The site on Cerebellin-1-like, from Biomphalaria, poses a mixed chemical problem. It is built mostly from β-strands, where backbone groups available for hydrogen bonding lie among hydrophobic, polar and positively charged side chains. A binder must cover the nonpolar patches while supplying partners for the polar groups it shields from water. All structures and binding changes described here come from computation, and none has been measured.

Target sequence: MWTVGLFCLLFCSLSATTAQEECVDESAVISSVGITNIRVVQQGQILKYQKINANLGNGYDSNTGIFTAPRAGVYTVYLNGRSQKDKELYMALYLNNNKQRIMTIFTSVNNKHGRTNNSATLKLNKGDRLYVKAERDSYLWAEEDNTFNSMTIQRVAFS

Starting minibinder sequence: MKKIFEKFKVKFPKDDGSFQEFVQKLEPFLAKKLFELNANYITIESDDDDDDDTTTAYIYIYKD

Computed backbone of the complex, before any changes:
Amino acid sequence: MWTVGLFCLLFCSLSATTAQEECVDESAVISSVGITNIRVVQQGQILKYQKINANLGNGYDSNTGIFTAPRAGVYTVYLNGRSQKDKELYMALYLNNNKQRIMTIFTSVNNKHGRTNNSATLKLNKGDRLYVKAERDSYLWAEEDNTFNSMTIQRVAFS
Amino acid sequence: MKKIFEKFKVKFPKDDGSFQEFVQKLEPFLAKKLFELNANYITIESDDDDDDDTTTAYIYIYKD
Repeated sequence: MWTVGLFCLLFCSLSATTAQEECVDESAVISSVGITNIRVVQQGQILKYQKINANLGNGYDSNTGIFTAPRAGVYTVYLNGRSQKDKELYMALYLNNNKQRIMTIFTSVNNKHGRTNNSATLKLNKGDRLYVKAERDSYLWAEEDNTFNSMTIQRVAFS
Repeated sequence: MKKIFEKFKVKFPKDDGSFQEFVQKLEPFLAKKLFELNANYITIESDDDDDDDTTTAYIYIYKD
């Protein structure tokens, strides 16, 4: 597959399909993931969103709970959290090696299910890792037929 | 150690979908600001208004 630039120019019509697939870096990247059957996440644990609503670009790994950026670009991350009644939810989005806490979601309300949601927009390099970690024991309002607790990571068109 | 460079307030309807729709409409602007300000990241934090059907969003721009 080593083609010198001269051959790429001369054989564009036949080899261009393979070369253009590797040269085109604008495919959609979106991971939309949720939790439906985990009701407690212990302090310090990475949230593993098991329900995959979308994973174009294959950046999200539900076994680890880690999103790895498959392409450089500007990404928006949406975090949505709903707590069990009378229970706390406190989670943070981290970039890479636990060194950069980007944002948190937090709710601690009485007599109702809490609601908290935030977003972050940031530049990622290919291979950058995003994950959500419970800062304290977090009690999720999770049911089989909904994804109240969810994360969406999307590469926006402008990069 | 986050440095807030700029802060803005915006209001929109209180419901489960309006926050994400609001942020999605801002995505081109947020990306542009990220580059213009050479910022590390931008967060949008929502806070529901107790008195009416609105949510206030706070836009924070972080730069080291």

The 64-residue binder meets the target with a helix and a strand. Its first helix, from Phe19 to Phe35 at the interface, lies across target residues including Tyr78, Thr121 and Val74. Its second strand pairs with the target strand running from Asn117 to Thr121, and Asp48 in the following loop forms a salt bridge with target Arg115. Every mutation is in the binder, and every residue numbered above 64 belongs to the target. Each step modifies the working design, meaning the best design found so far.

## Step 1: Positions 19, 35 and 46

The variant with Phe19 to Gln, Phe35 to Glu and Ser46 to Leu has far lower predicted affinity than the starting design. In the helix, Gln19 makes hydrogen bonds to target Asn117 and Asn118, where the ring used to pack. Glu35 abandons the contacts of Phe35 with target Val74, Lys123, Phe158 and Ser159. In the strand, Leu46 bonds to Asn117 but no longer to Asn118, and the nearby Asp48 salt bridge disappears. The new polar contacts apparently cannot repay these losses.

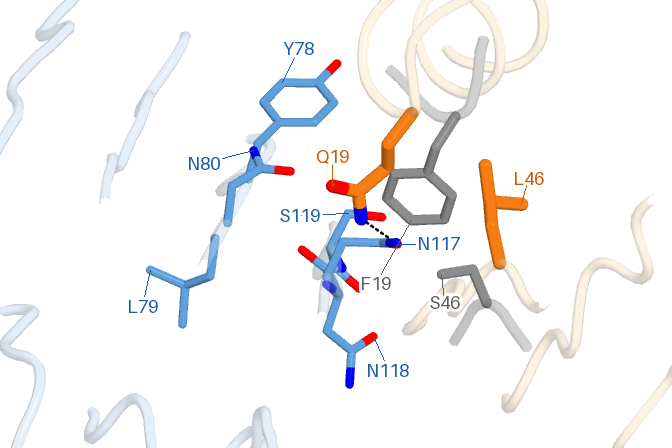
Phe19 to Gln and Ser46 to Leu are shown near target Tyr78, Asn117 and Asn118, with old side chains in gray, new ones in orange and target residues in blue. These views use one predicted model apiece and draw its polar contacts as dashes; only those that persist from model to model count as bonds in the text.

## Step 2: Positions 31 and 43

For Ala31 to Leu with Thr43 to Gln, the computed result is much weaker binding. Ala31 in the helix originally grazes target Val74, and Thr43 in the strand rests on target Ala120. The variant cannot be placed reliably on the target, so its contacts are unknown. Both replacements are larger and may crowd a close fit.

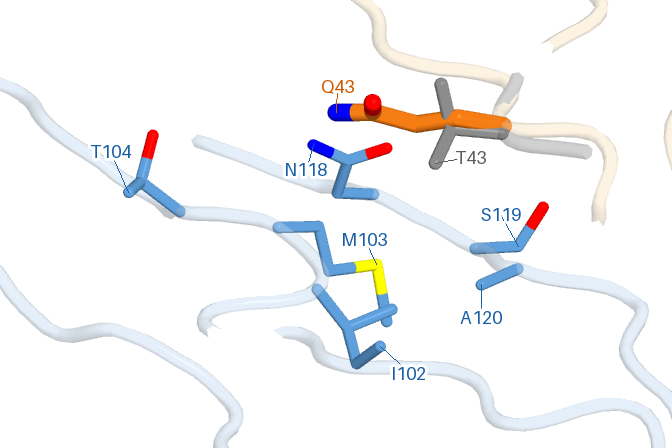
Thr43 to Gln is shown with target Ile102, Met103 and Ala120.

## Step 3: Positions 35, 42 and 45

Against the target, the form with Phe35 to Ile, Ile42 to Leu and Glu45 to Arg is predicted to perform far worse than the working design. No dependable bound structure emerges. The original residues supply aromatic packing near target Val74, a backbone hydrogen bond to Thr121 and contact with Asn118, respectively. Reversing the charge at position 45 could be unfavorable near target Arg115, although the three effects cannot be separated.

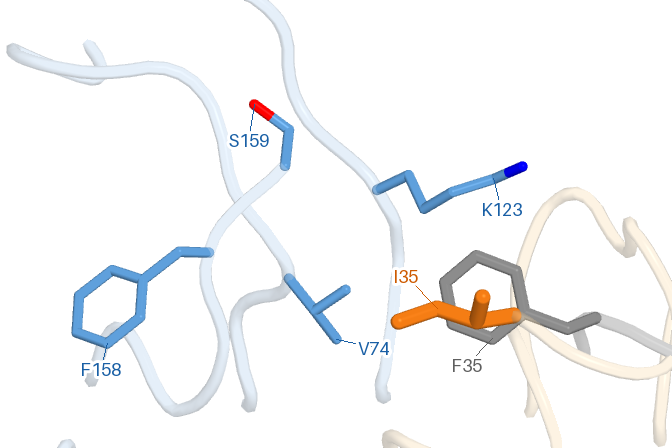
Phe35 to Ile is shown with target Val74, Lys123, Phe158 and Ser159.

## Step 4: Positions 42 and 45

In terms of binding, Ile42 to Phe with Glu45 to Lys is expected to make the binder far inferior to the working design. The strand positions that meet target Thr121 and Asn118 change again, and again the binding arrangement is uncertain. A bulky ring replacing a strand-favoring, β-branched residue might disturb the pairing, as might the new positive charge.

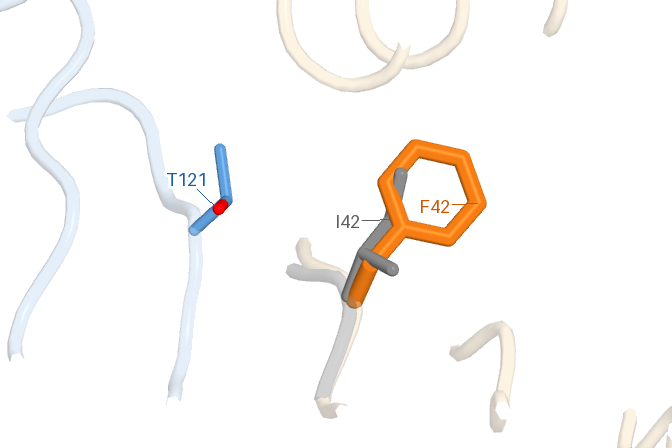
Ile42 to Phe is shown beside target Thr121, with the variant overlaid on the earlier design's pose.

## Step 5: Positions 24, 27 and 30

According to the model, combining Gln24 to Arg, Glu27 to Arg and Leu30 to Tyr likely diminishes binding greatly. In the original helix, Gln24 skims the target, Glu27 hydrogen-bonds to target Tyr78 and touches Val156, and Leu30 sits against Thr121. The variant has no trustworthy placement. Losing the carboxylate acceptor while adding bulk and positive charge along one helix face is a plausible cause.

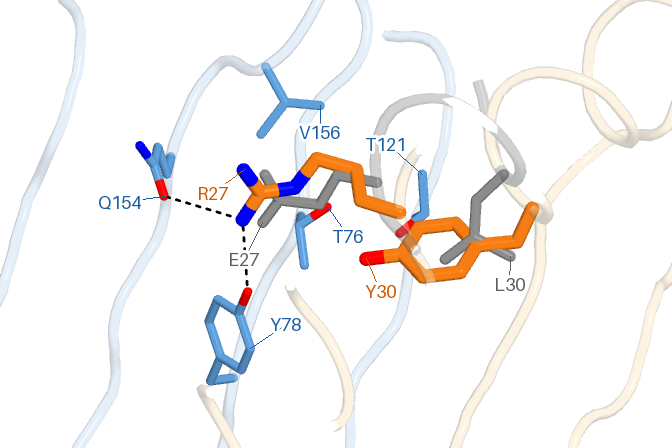
Glu27 to Arg and Leu30 to Tyr are shown with target Tyr78, Thr121 and Val156.

## Step 6: Positions 2 and 16

The variant with Lys2 to Ile and Asp16 to Glu has lower predicted affinity than the working design. Both loop positions are peripheral: Ile2 gains a faint contact with target Gln100, while Glu16 loses faint contacts with Arg82 and Arg115. Binder Asn38 gains a hydrogen bond to target Lys123, but the Asp48 salt bridge and the bond from Ser46 to target Asn118 are lost. The cost may therefore be indirect.

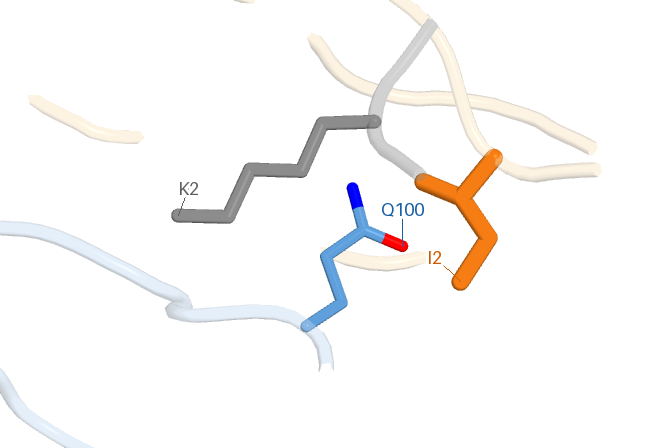
Lys2 to Ile is shown near target Gln100, with the old binder overlaid on the new pose.

## Step 7: Positions 41 and 44

For Tyr41 to Leu with Ile44 to Arg, computed binding is much weaker. Tyr41 originally covers target Ile102 and Leu122, and Ile44 pairs its backbone with target Ser119. The variant yields no reliable complex. Leucine may cover the hydrophobic patch less well, and a long, charged arginine may be hard to accommodate in the middle of the paired strand.

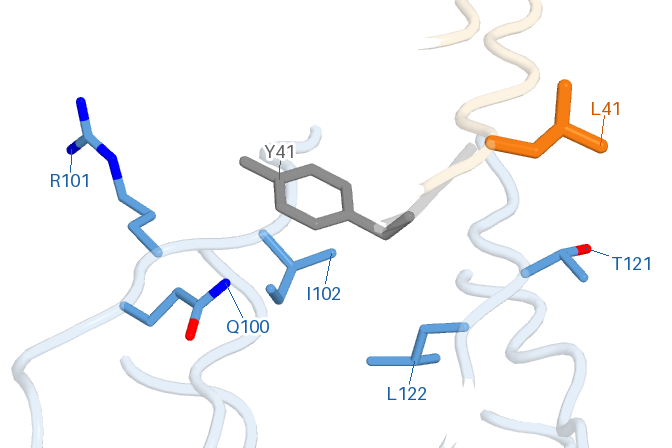
Tyr41 to Leu is shown near target Ile102 and Leu122, with the variant overlaid on the earlier design's pose.

## Step 8: Positions 41 and 42

The form with Tyr41 to Trp and Ile42 to Tyr is predicted to perform far worse against the target than the working design. Both mutations enlarge strand residues, one lying on target Ile102 and Leu122 and the other paired with Thr121. The new contacts cannot be established, but the result suggests limited room for extra aromatic bulk here.

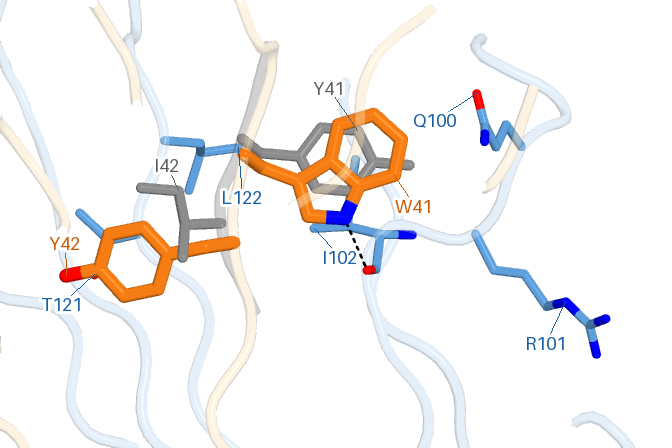
Tyr41 to Trp and Ile42 to Tyr are shown with target Ile102, Thr121 and Leu122.

## Step 9: Positions 35, 44 and 46

Together, Phe35 to Leu, Ile44 to Val and Ser46 to Glu are expected to make the binder far superior to the working design. Ser46 makes hydrogen bonds to target Asn117 and Asn118. Glu46 instead forms a salt bridge with target Arg115, pairs backbone to backbone with Asn117 and makes a further hydrogen bond to that residue, while Asp48 gives up its own salt bridge. Val44 preserves the pairing with target Ser119, and Leu35 retains only the contact with Val74.

Elsewhere, binder Lys14, Asp16 and Gln20 gain contacts with target Arg115, Phe148 and Asn80, respectively. Glutamate's reach and charge offer an attractive explanation, since they tie Arg115 directly to the paired strand, but no variant isolates this mutation. All three mutations enter the working design.

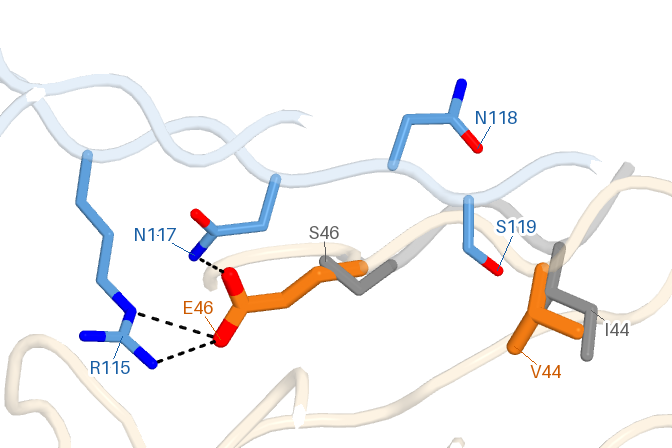
Ser46 to Glu and Ile44 to Val are shown with target Arg115, Asn117, Asn118 and Ser119.

## Step 10: Positions 24 and 42

The model indicates that Gln24 to Asn with Ile42 to Leu likely diminishes binding sharply. Asn24 replaces packing against target Tyr78 with a hydrogen bond, and Leu42 keeps the backbone bond to Thr121 while adding packing there. Binder Lys14 leaves target Arg115. These contacts do not explain so large a loss, though leucine's weaker preference for strands may contribute.

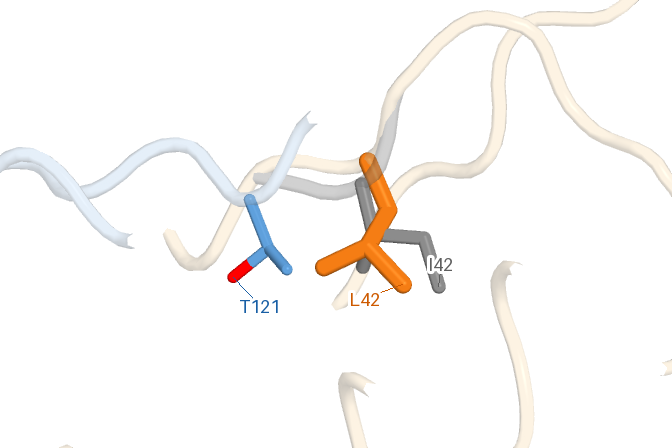
Ile42 to Leu is shown beside target Thr121.

## Step 11: Positions 16, 20 and 27

The variant with Asp16 to Glu, Gln20 to Tyr and Glu27 to Ala has a predicted affinity similar to that of the working design. Glu16 loses target Phe148. Tyr20 lies against target Tyr78 and Thr152 but lacks glutamine's hydrogen bonds to Asn80 and Thr152, and Ala27 cannot bond to Tyr78. New packing by binder Phe19, Val23 and Ala31 may offset the lost polar contacts. The mutations are not carried forward.

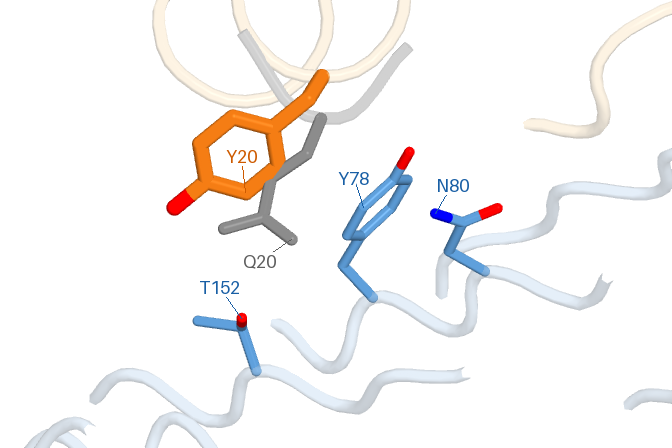
Gln20 to Tyr is shown with target Tyr78, Asn80 and Thr152.

## Step 12: Positions 18 and 20

For Ser18 to Ala with Gln20 to Phe, the computed result is weaker binding. Ala18 lacks the hydroxyl that links this loop to target Arg115. Phe20 contacts target Tyr78 and Asn80, but its ring cannot replace the hydrogen bonds to Asn80 and Thr152. Binder Asp16 also loses Phe148. Removing polar partners at both positions probably costs more than the ring returns.

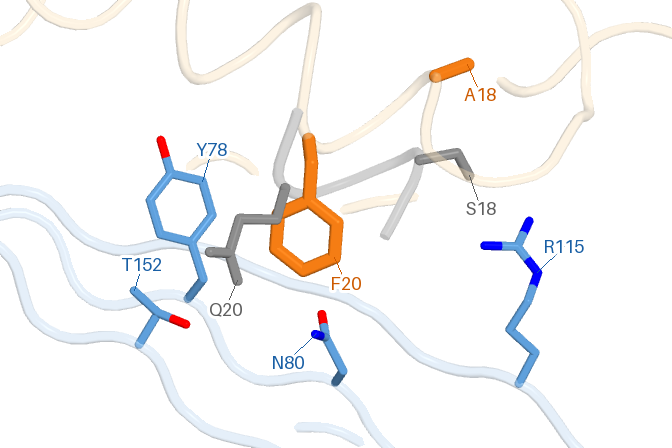
Gln20 to Phe and Ser18 to Ala are shown with target Tyr78, Asn80, Arg115 and Thr152.

## Step 13: Positions 16, 27 and 44

Against the target, the form with Asp16 to Glu, Glu27 to Ala and Val44 to Ile is predicted to perform worse than the working design. As in step 11, the contact with target Phe148 and the hydrogen bond to Tyr78 disappear while helix packing increases. Ile44 keeps the backbone bond to Ser119. The difference from step 11 could reflect a preference for Val44, compensation by Tyr20 in that variant, or both.

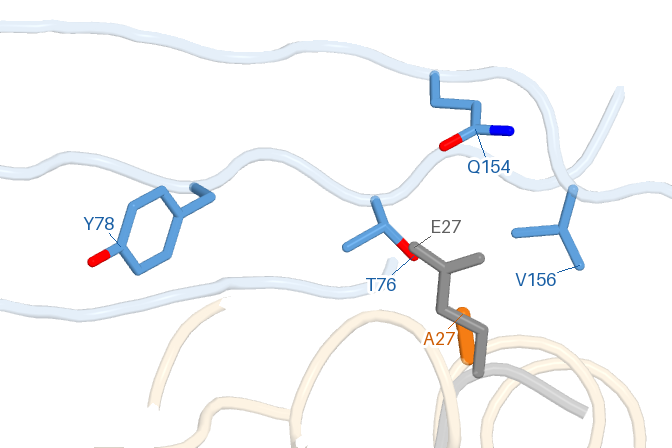
Glu27 to Ala is shown with target Thr76, Tyr78, Gln154 and Val156.

## Step 14: Positions 27, 31 and 40

In terms of binding, Glu27 to Ile, Ala31 to Val and Asn40 to Phe are expected to leave the binder on par with the working design. Ile27 loses the hydrogen bond to target Tyr78 but stays against Val156, and Val31 makes firmer contact with Ala157. In the strand, Phe40 only brushes target Leu122, as asparagine does. Nonpolar packing may balance the lost bond, and the working design stays unchanged.

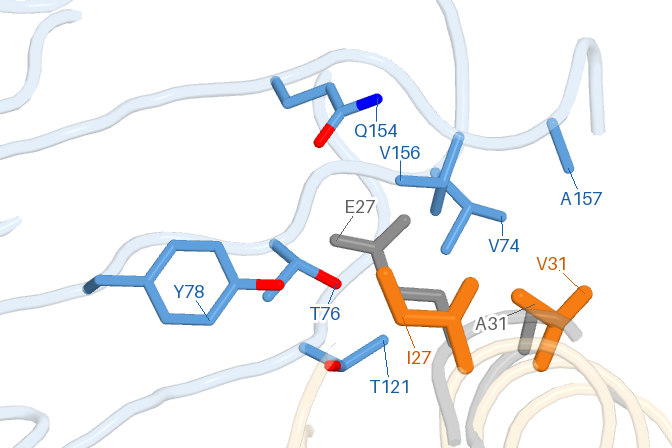
Glu27 to Ile and Ala31 to Val are shown with target Val74, Tyr78, Val156 and Ala157.

## Step 15: Positions 16 and 48

According to the model, Asp16 to Glu with Asp48 to Ile likely enhances binding. Asp48 has only marginal contact with target Arg115 in the working design, whereas Ile48 packs against it. Glu16 loses target Phe148, and binder Lys14 and Asp15 release Arg115. With Glu46 already supplying a countercharge, a hydrophobic neighbor may suit the arginine's aliphatic stem better than another acid. Glu16 accompanies no gain in earlier steps, which points toward Ile48 without proving its role. Both mutations join the working design.

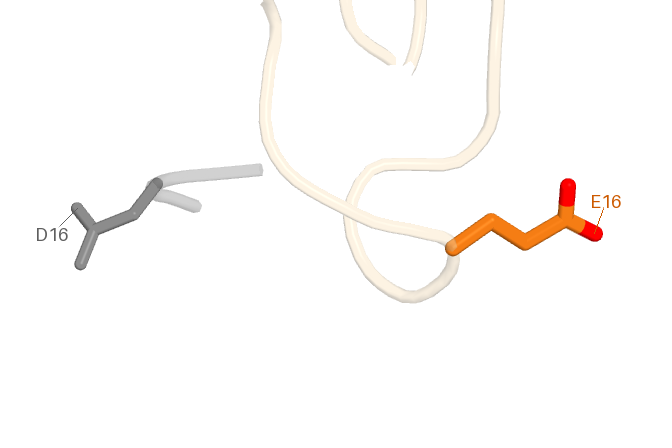
Asp16 to Glu is shown with the old binder overlaid on the new pose and no target residue near enough to draw.

## Step 16: Positions 27 and 28

The variant with Glu27 to Ala and Pro28 to Glu has far lower predicted affinity than the working design. Ala27 gives up the hydrogen bond to target Tyr78, while Glu28, unlike proline, bonds to Ser159. Binder Ala31 gains packing, but Phe19 and Gln20 lose contacts and the salt bridge from Glu46 to target Arg115 breaks. Because Ala27 also occurs in the neutral variant of step 11, replacing proline may contribute by changing how the helix sits.

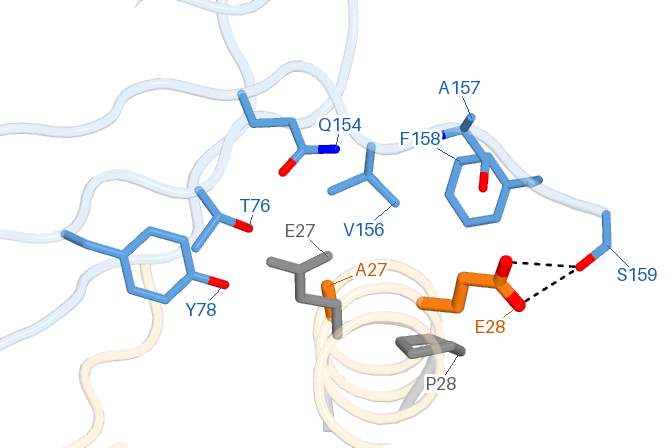
Glu27 to Ala and Pro28 to Glu are shown with target Tyr78, Val156 and Ser159.

## Step 17: Positions 2, 20 and 21

For Lys2 to Ile, Gln20 to Phe and Glu21 to Gln, computed binding is weaker. Ile2 just reaches target Gln100, Phe20 rests on Tyr78 as glutamine does, and helix position 21 makes no lasting contact in either form. The contacts leave the decline unexplained, although Ile2 and Phe20 each appear in an earlier unfavorable variant.

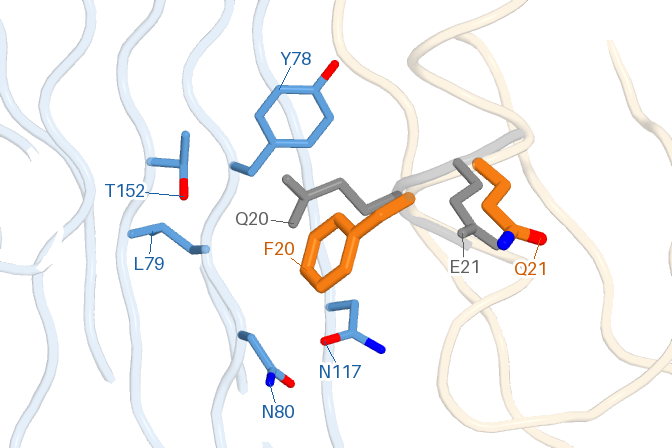
Gln20 to Phe and Glu21 to Gln are shown with target Tyr78, Asn80 and Thr152.

## Step 18: Positions 31 and 35

The model indicates that Ala31 to Gly with Leu35 to Arg likely diminishes binding. Gly31 loses alanine's light contacts with target Val74, Thr121 and Ala157, and Arg35 does not maintain leucine's packing against Val74. Binder Phe19 regains contact with target Ser119. Uncovering the hydrophobic patch is a plausible cost, and glycine may also destabilize the helix.

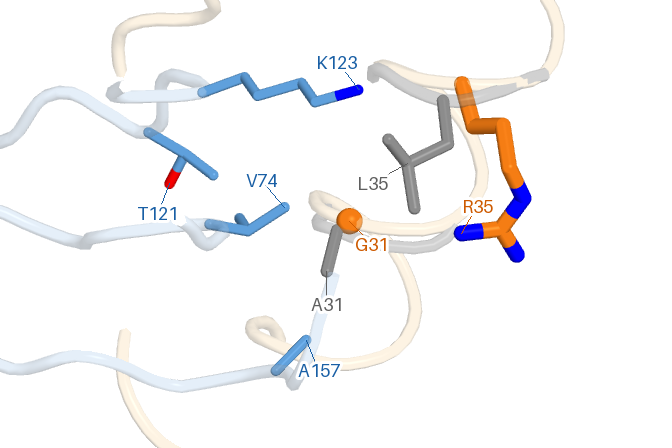
Leu35 to Arg and Ala31 to Gly are shown with target Val74, Thr121, Lys123 and Ala157.

## The final design and the target's preferences

The best design overall comes from step 15. It carries Asp16 to Glu, Phe35 to Leu, Ile44 to Val, Ser46 to Glu and Asp48 to Ile. Its interface is modelled with confidence, and its predicted binding is far better than that of the starting design.

Final sequence: MKKIFEKFKVKFPKDEGSFQEFVQKLEPFLAKKLLELNANYITVEEDIDDDDDTTTAYIYIYKD

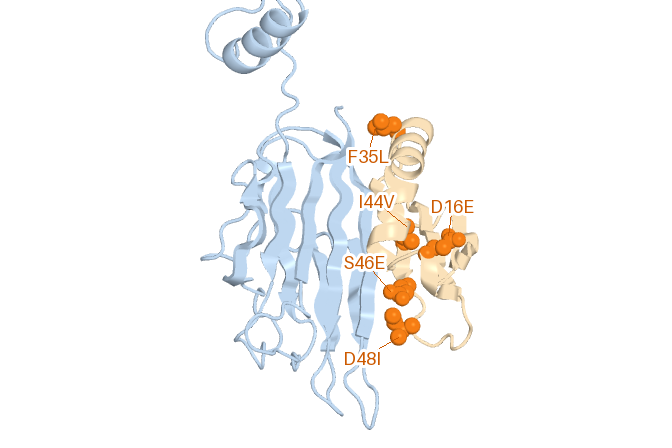
The whole final complex is shown with the target in pale blue, the binder in pale orange and side chains that differ from the start as orange spheres.

The predictions favor a binder strand whose positions 42, 44 and 46 pair with the backbone of target Thr121, Ser119 and Asn117. The preferred combination has β-branched Ile42 and Val44, Tyr41 over target Ile102 and Leu122, compact Thr43 against Ala120, and Glu45 beside Asn118. At target Arg115, it supplies an acid, Glu46, and a hydrophobic neighbor, Ile48.

Along the helix, the predictions favor nonpolar Phe19, Val23, Leu30, Leu34 and Leu35, covering the target from Asn117 across Tyr78 and Thr121 to Val74. Polar Gln20 and Glu27 suit the area around target Tyr78, though variants with Tyr20 and Ala27, or Ile27 and Val31, can hold level. The predictions disfavor variants that replace Ile42 with leucine or an aromatic residue, put positive charge at positions 44 or 45, charge position 35, place phenylalanine at position 20 or replace Pro28. Because each of these changes comes with others, the evidence applies most firmly to the combinations tried.